# Pairing a minibinder with a strand edge of biphenyl 2,3-dioxygenase

This site poses a mixed chemical problem. An exposed strand edge offers backbone hydrogen bonds, while beside it lie aliphatic side chains that favor burial and charged ones that favor water. A binder has to accommodate all of these within a small area.

The target is biphenyl 2,3-dioxygenase from Cyanophyceae, possibly a single domain of it, and the binder is a 66-residue miniprotein. The structures and effects on binding described here come from prediction, so they are plausible estimates and not measurements.

Target sequence: MPLLIAGLWLTGIGCAPAWAAPAVALSQQTPVEVAVELGTTSGELRFVPNQLTFEAGKRYKLRLSNNSPTKHYFTAKDFADAIWSQKVDAGNVEVKGAIHELELRPNTVADWVFVPVRSGKYTLRCTVPGHQAAGMTGEILIQ

Starting binder: MRLKFSIRLRAKNGVVLRQNIFAEEEDGRLVFRNEKGEVLAYAKSLEDFKEIVKERGLEILELEEI

The two are predicted to dock like this:
């Protein structure tokens, strides 16, 4: 019996149990999802909710949806300057930078991925003429 | 010299996004950056920049120096 094959079969040690460690940890750090409706389906001029709260240093995905009969704006210049904006996803296009204003037509969605940096209270408003005056405003708190 | 623009972009689904961008001449080209300093494009001219943006699937609605 001249050949010991035992050494060749130890290559089975190359199984990769590490699938659970690095890849799972990264996937479990997915952004915290938050949603806001721009206007209501019945046509009310308001954000739902009209107060958003974020923790500095956490990664968020904010879904902006307009399911209302009219266009609306998500205008929050000082908030946009207080975050690290990773991207805005809109219609298979990614836009980087501090987006001071987004306009959503009826039946549109945009996803904003960001990390808040500067704590504070920031004004949100709809800048369609008359909408802010009708009370379409909100507040964004970064704490 | 650094020029500042307000740009309004329309995505394919009709969402319009507005931000400020900056252009500087660097090594015989224009470098366009966002407010966070990230390079958006290297372009030969402002017109070349507009073509680059169009090729990325975005429509420029406004590009105004501020």

In the starting model, the binder's second strand pairs with the target, Val16 bonding to the backbone of target Glu103 and Arg18 to that of target His100 and Glu101. Binder Val15, Leu17 and Leu58 cover hydrophobic surface, and binder Arg8 forms salt bridges with target Glu101 and Glu103. Each variant is made from, and compared with, the best design so far, called the template.

## The loops flanking the paired strand

The p.Leu58Glu variant is predicted to bind worse. Binder Leu58 rests against target Val93 and Val95, whereas the glutamate variant cannot be placed reliably. The cost of bringing a charge against these valines is a likely cause.

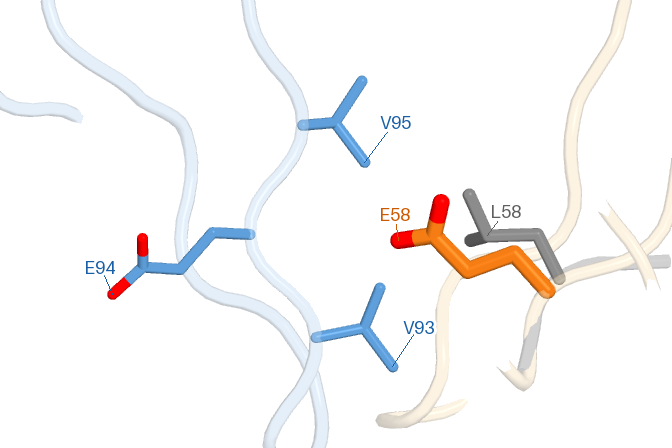
The p.Leu58Glu variant laid onto the template's pose near target Val93, Glu94 and Val95, with the old side chain gray, the new one orange and target residues blue. Here and below, any dashes link polar atoms that lie close in one sampled model; the description keeps to bonds found in a majority of the models.

With p.Lys36Asn, the modelled interaction gets much stronger. The lysine hydrogen-bonds to the backbone of target Ile83, and the asparagine bonds to that of Ser85 instead. Elsewhere, binder Leu9 meets target Val95, binder Arg18 settles against target His100, and binder Gln19 bonds to the backbone of target Ala98. The shorter, neutral amide may let the whole binder sit more snugly. This variant becomes the template.

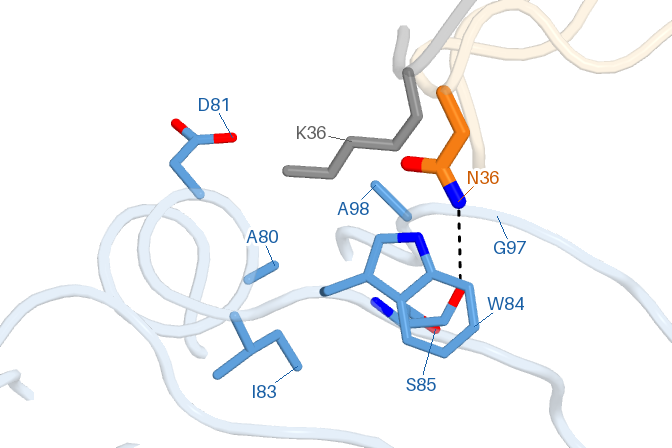
The p.Lys36Asn mutation beside target Ile83, Trp84 and Ser85.

A large predicted loss follows p.Leu58Phe. Phenylalanine still touches target Val93 and Val95, but binder Leu9 loses its contact with Val95. Hydrophobicity alone seems insufficient here, and the rigid ring may fit less well than leucine.

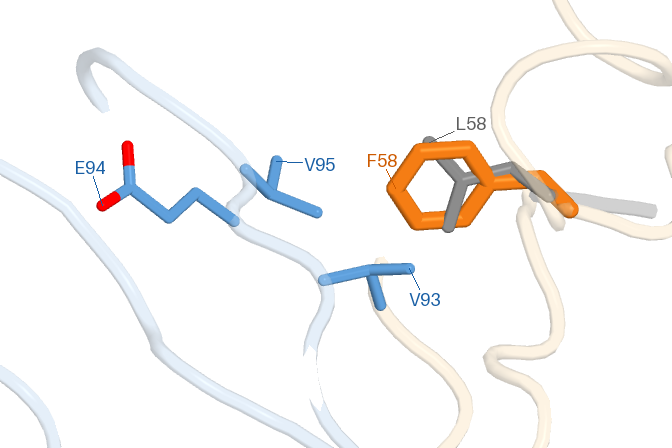
The p.Leu58Phe mutation beside target Val93, Glu94 and Val95.

## The strand pairing and its surroundings

The variant combining p.Arg8His and p.Gly14Trp is expected to be a much weaker binder. Histidine gives up the salt bridge to target Glu101, while tryptophan lies against target Arg105, which glycine only grazes. Binder Arg18 takes over the salt bridge, but binder Leu9 and Leu17 lose contact with target Val95 and Ile99, respectively. Either mutation could be responsible.

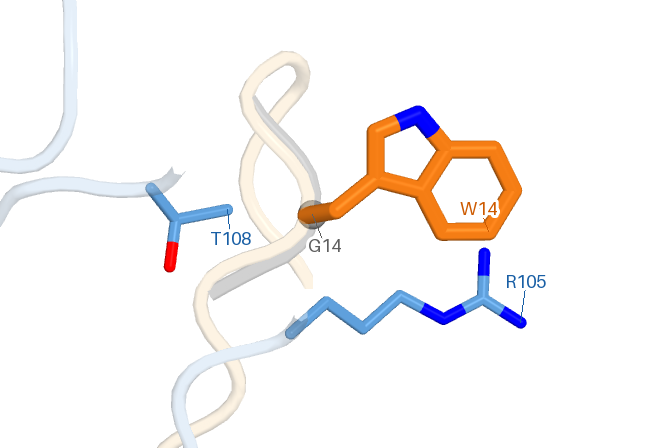
The p.Gly14Trp mutation near target Arg105 and Thr108.

Predicted binding is essentially unchanged by p.Leu17Ile. Isoleucine keeps leucine's contacts with target Val88, Ile99 and Leu102 and adds Val95. The patch appears to accept either isomer, and the template retains leucine.

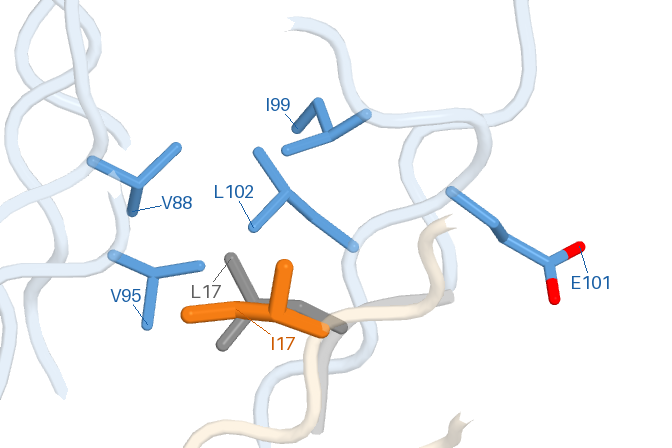
The p.Leu17Ile mutation among target Val88, Val95, Ile99 and Leu102.

The modelled interaction gets weaker with p.Gln19Val. Both residues touch target Ile99, but valine's side chain cannot reproduce glutamine's hydrogen bonds to the backbone of target Lys96 and Ala98. Their loss probably contributes, as may the packing lost at binder Leu9 and Ala11.

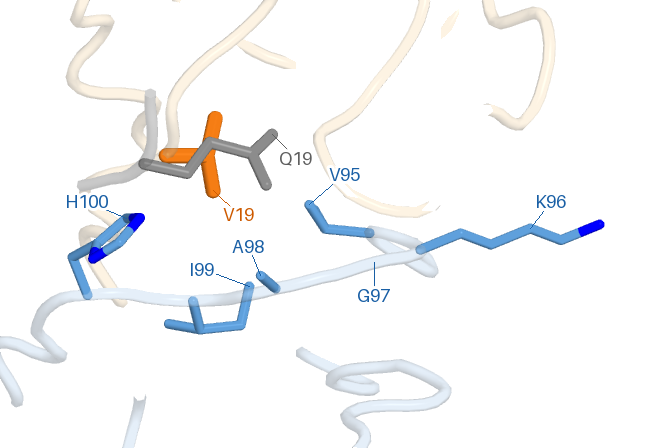
The p.Gln19Val mutation beside target Lys96, Ala98 and Ile99.

At the same position, p.Gln19Arg is predicted to bind worse. Arginine preserves the bond to target Lys96 and the packing with Ile99, but not the bond to Ala98. Binder Leu9 also parts from target Val95. In this template, arginine seems only a partial substitute for glutamine.

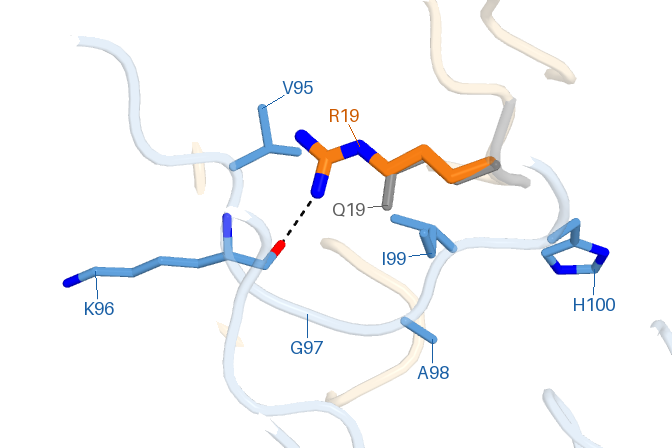
The p.Gln19Arg mutation along the target segment from Val95 to His100.

Together, p.Val15Ile and p.Glu35Val give a large predicted loss. Isoleucine adds target Thr108 to the existing contacts with Ala90, Leu104 and Ala110, while binder Asn13 loses its bond to the backbone of target Val109. Replacing binder Glu35 removes a negative charge near target Asp81, but also the packing against target Ala98 and His100 and a hydrogen bond to that histidine. Crowding at one position or lost contacts at the other could explain the result.

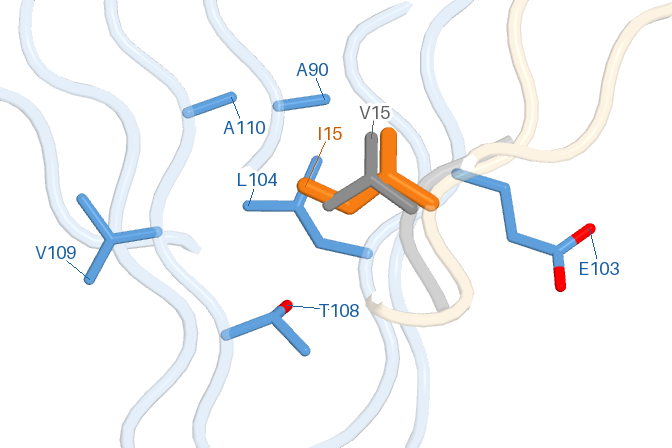
The p.Val15Ile mutation among target Ala90, Leu104, Thr108 and Ala110.

Pairing p.Arg18Gln with p.Asn36Leu is expected to make a weaker binder. Glutamine maintains the backbone pairing but no longer leans on target His100. Leucine only brushes target Trp84 and Ser85 and cannot make asparagine's hydrogen bond. Each mutation removes something, and their effects cannot be separated.

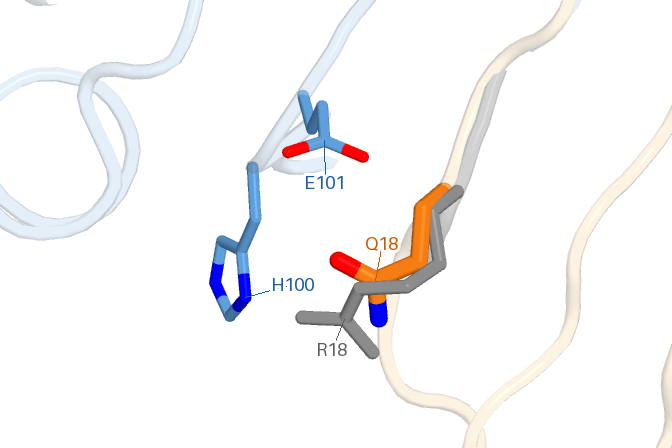
The p.Arg18Gln mutation opposite target His100 and Glu101.

The variant carrying p.Arg18Asn and p.Glu38Ser is predicted to bind far worse. In the template, binder Arg18 pairs with the target strand, while binder Glu38 scarcely reaches target Lys96 and Gly97. Asparagine's low preference for strands may matter, but the variant has no dependable pose against which to check this.

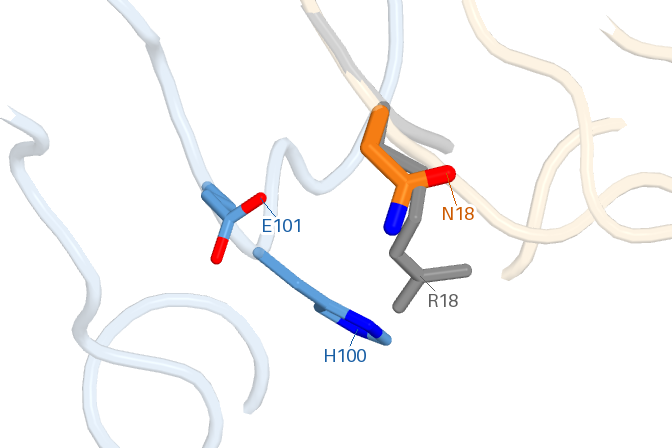
The p.Arg18Asn mutation with target His100 and Glu101.

With p.Arg18Lys and p.Leu58Trp, the modelled interaction gets much weaker. The binder's placement becomes uncertain, so new contacts cannot be assigned. A poor fit of tryptophan against target Val93 and Val95 would agree with the phenylalanine result, although lysine may contribute too.

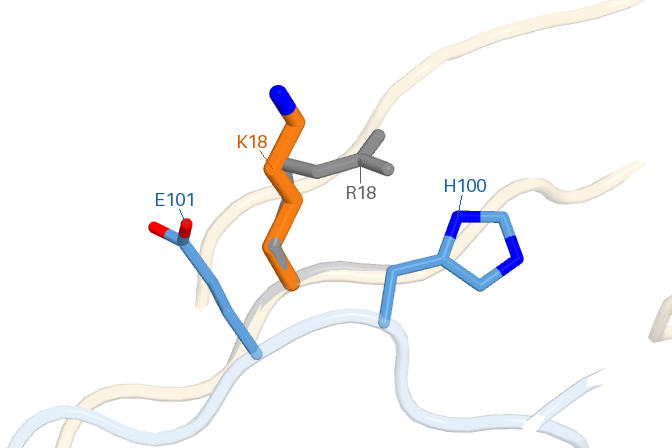
The p.Arg18Lys mutation with target His100 and Glu101.

On its own, p.Val15Phe brings a large predicted loss. Binder Val15 nestles against target Ala90, Leu104 and Ala110, and no trustworthy pose emerges with phenylalanine. The ring is probably too bulky to fit while the strands remain paired.

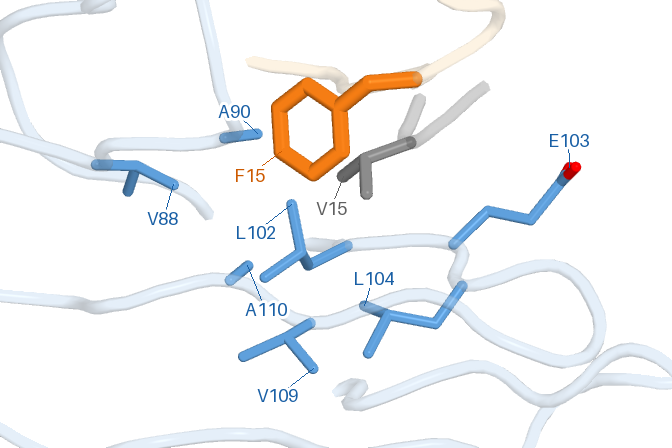
The p.Val15Phe mutation near target Ala90, Leu104 and Ala110.

Combining p.Asn13Arg with p.Arg18Lys is expected to yield a far weaker binder. Arginine at binder position 13 still touches target Gly91 but loses Ala90 and the backbone bond to Val109. Lysine preserves the strand pairing while its packing shifts from target His100 to Glu101. New contacts elsewhere, including a backbone bond between binder Gly14 and target Arg105, apparently do not compensate.

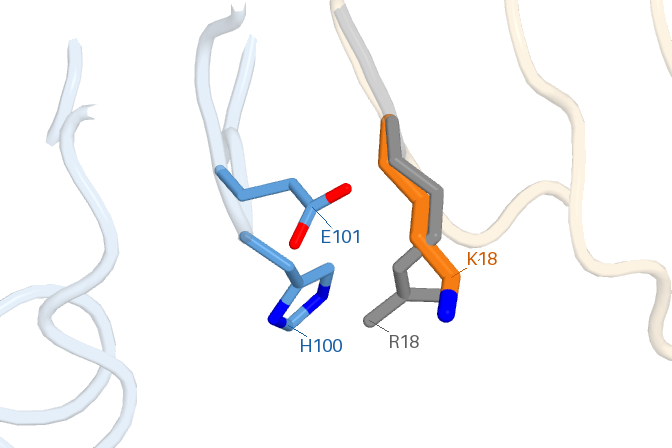
The p.Arg18Lys mutation opposite target His100 and Glu101.

The variant with both p.Leu17Ile and p.Gln19Arg is predicted to bind better. Isoleucine adds target Val95 to its neighbors, and arginine holds target Lys96 and Ile99 while giving up the bond to Ala98. Binder Asn36 now bonds to that alanine's backbone, and the salt bridge from binder Arg8 moves from target Glu101 to Glu103.

Separately, these mutations are neutral and unfavorable, respectively, so the gain belongs to the pair. The bond from binder Asn36 to target Ala98 also appears with isoleucine alone, which suggests that it makes up for what arginine loses. Both mutations enter the template.

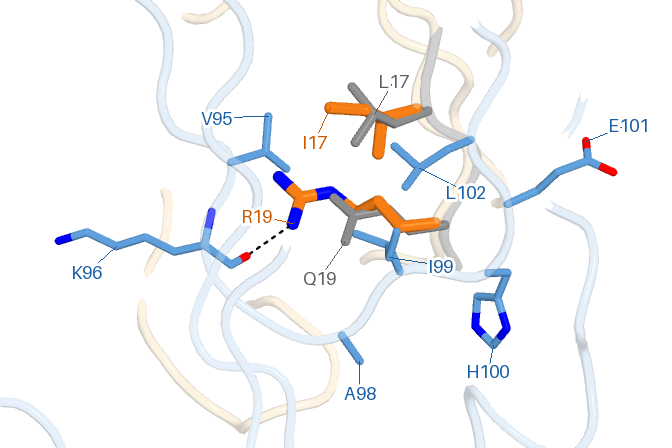
The p.Leu17Ile and p.Gln19Arg mutations beside target Val95, Lys96, Ala98, Ile99 and Leu102.

Applying p.Ile17Leu and p.Arg19Phe makes the modelled interaction much weaker. Leucine touches the same target residues as isoleucine. Phenylalanine lies against target Val95 and Ile99 but offers no hydrogen bond to Lys96, and binder Glu35 and Asn36 lose packing contacts. The missing donor echoes the valine variant at position 19, though undoing the isoleucine may also count.

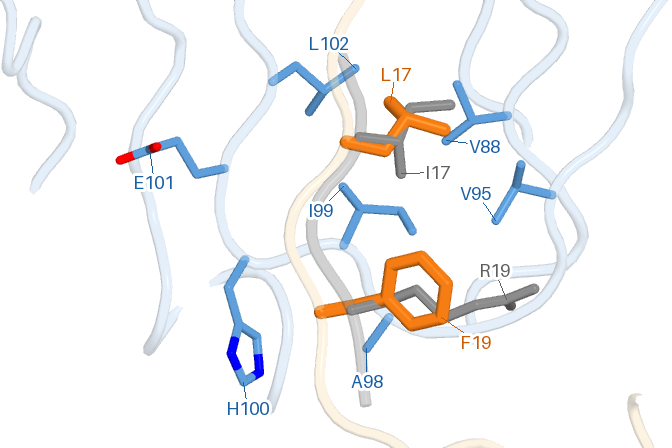
The p.Ile17Leu and p.Arg19Phe mutations among target Val88, Val95, Ile99 and Leu102.

## The polar rim

A predicted loss accompanies p.Asn13Leu with p.Glu35Trp. Tryptophan spreads over target Ala80, Ala98, Ile99 and His100 and hydrogen-bonds to Asp81. Leucine, however, gives up asparagine's contacts with target Ala90, Gly91 and Val109. Binder Val15 also loses target Leu104 and Ala110, and binder Ile17 loses target Val88. The added contact at the rim seems not to repay looser packing in the center.

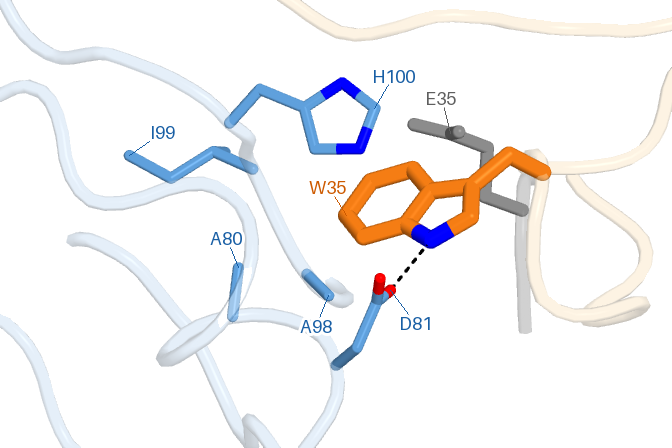
The p.Glu35Trp mutation near target Ala80, Asp81, Ala98, Ile99 and His100, with the template laid onto the variant's pose.

## The interface as a whole

The best design carries p.Leu17Ile, p.Gln19Arg and p.Lys36Asn. It is predicted to bind far better than the starting binder, and its interface is modelled with confidence.

Final binder: MRLKFSIRLRAKNGVVIRRNIFAEEEDGRLVFRNENGEVLAYAKSLEDFKEIVKERGLEILELEEI

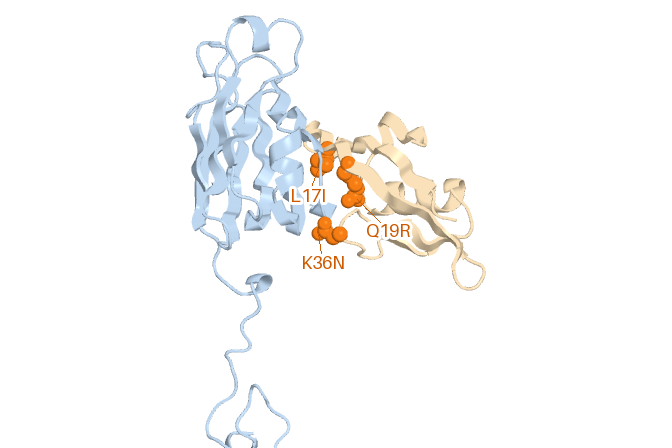
The final complex, with the target pale blue, the binder pale orange and the side chains that differ from the start as orange spheres.

The predictions favor a binder strand that pairs through Val16 and Arg18 with target His100, Glu101 and Glu103, supported by modest aliphatic side chains. In the binder, these are valine at position 15, isoleucine or leucine at 17, and leucine at 58.

Around that core, they favor side chains that hydrogen-bond to the target's backbone: asparagine at binder position 36, probably asparagine at 13, and a donor at 19. Glutamine is preferred there alongside Leu17, and arginine alongside Ile17. Binder Arg8, Arg18 and Glu35 are reasonable to keep, although the evidence for them, as for Asn13, comes only from double mutations.

The predictions disfavor aromatic rings at binder positions 15 and 58, a negative charge at 58, and nonpolar replacements for the side chains that bond to the target's backbone.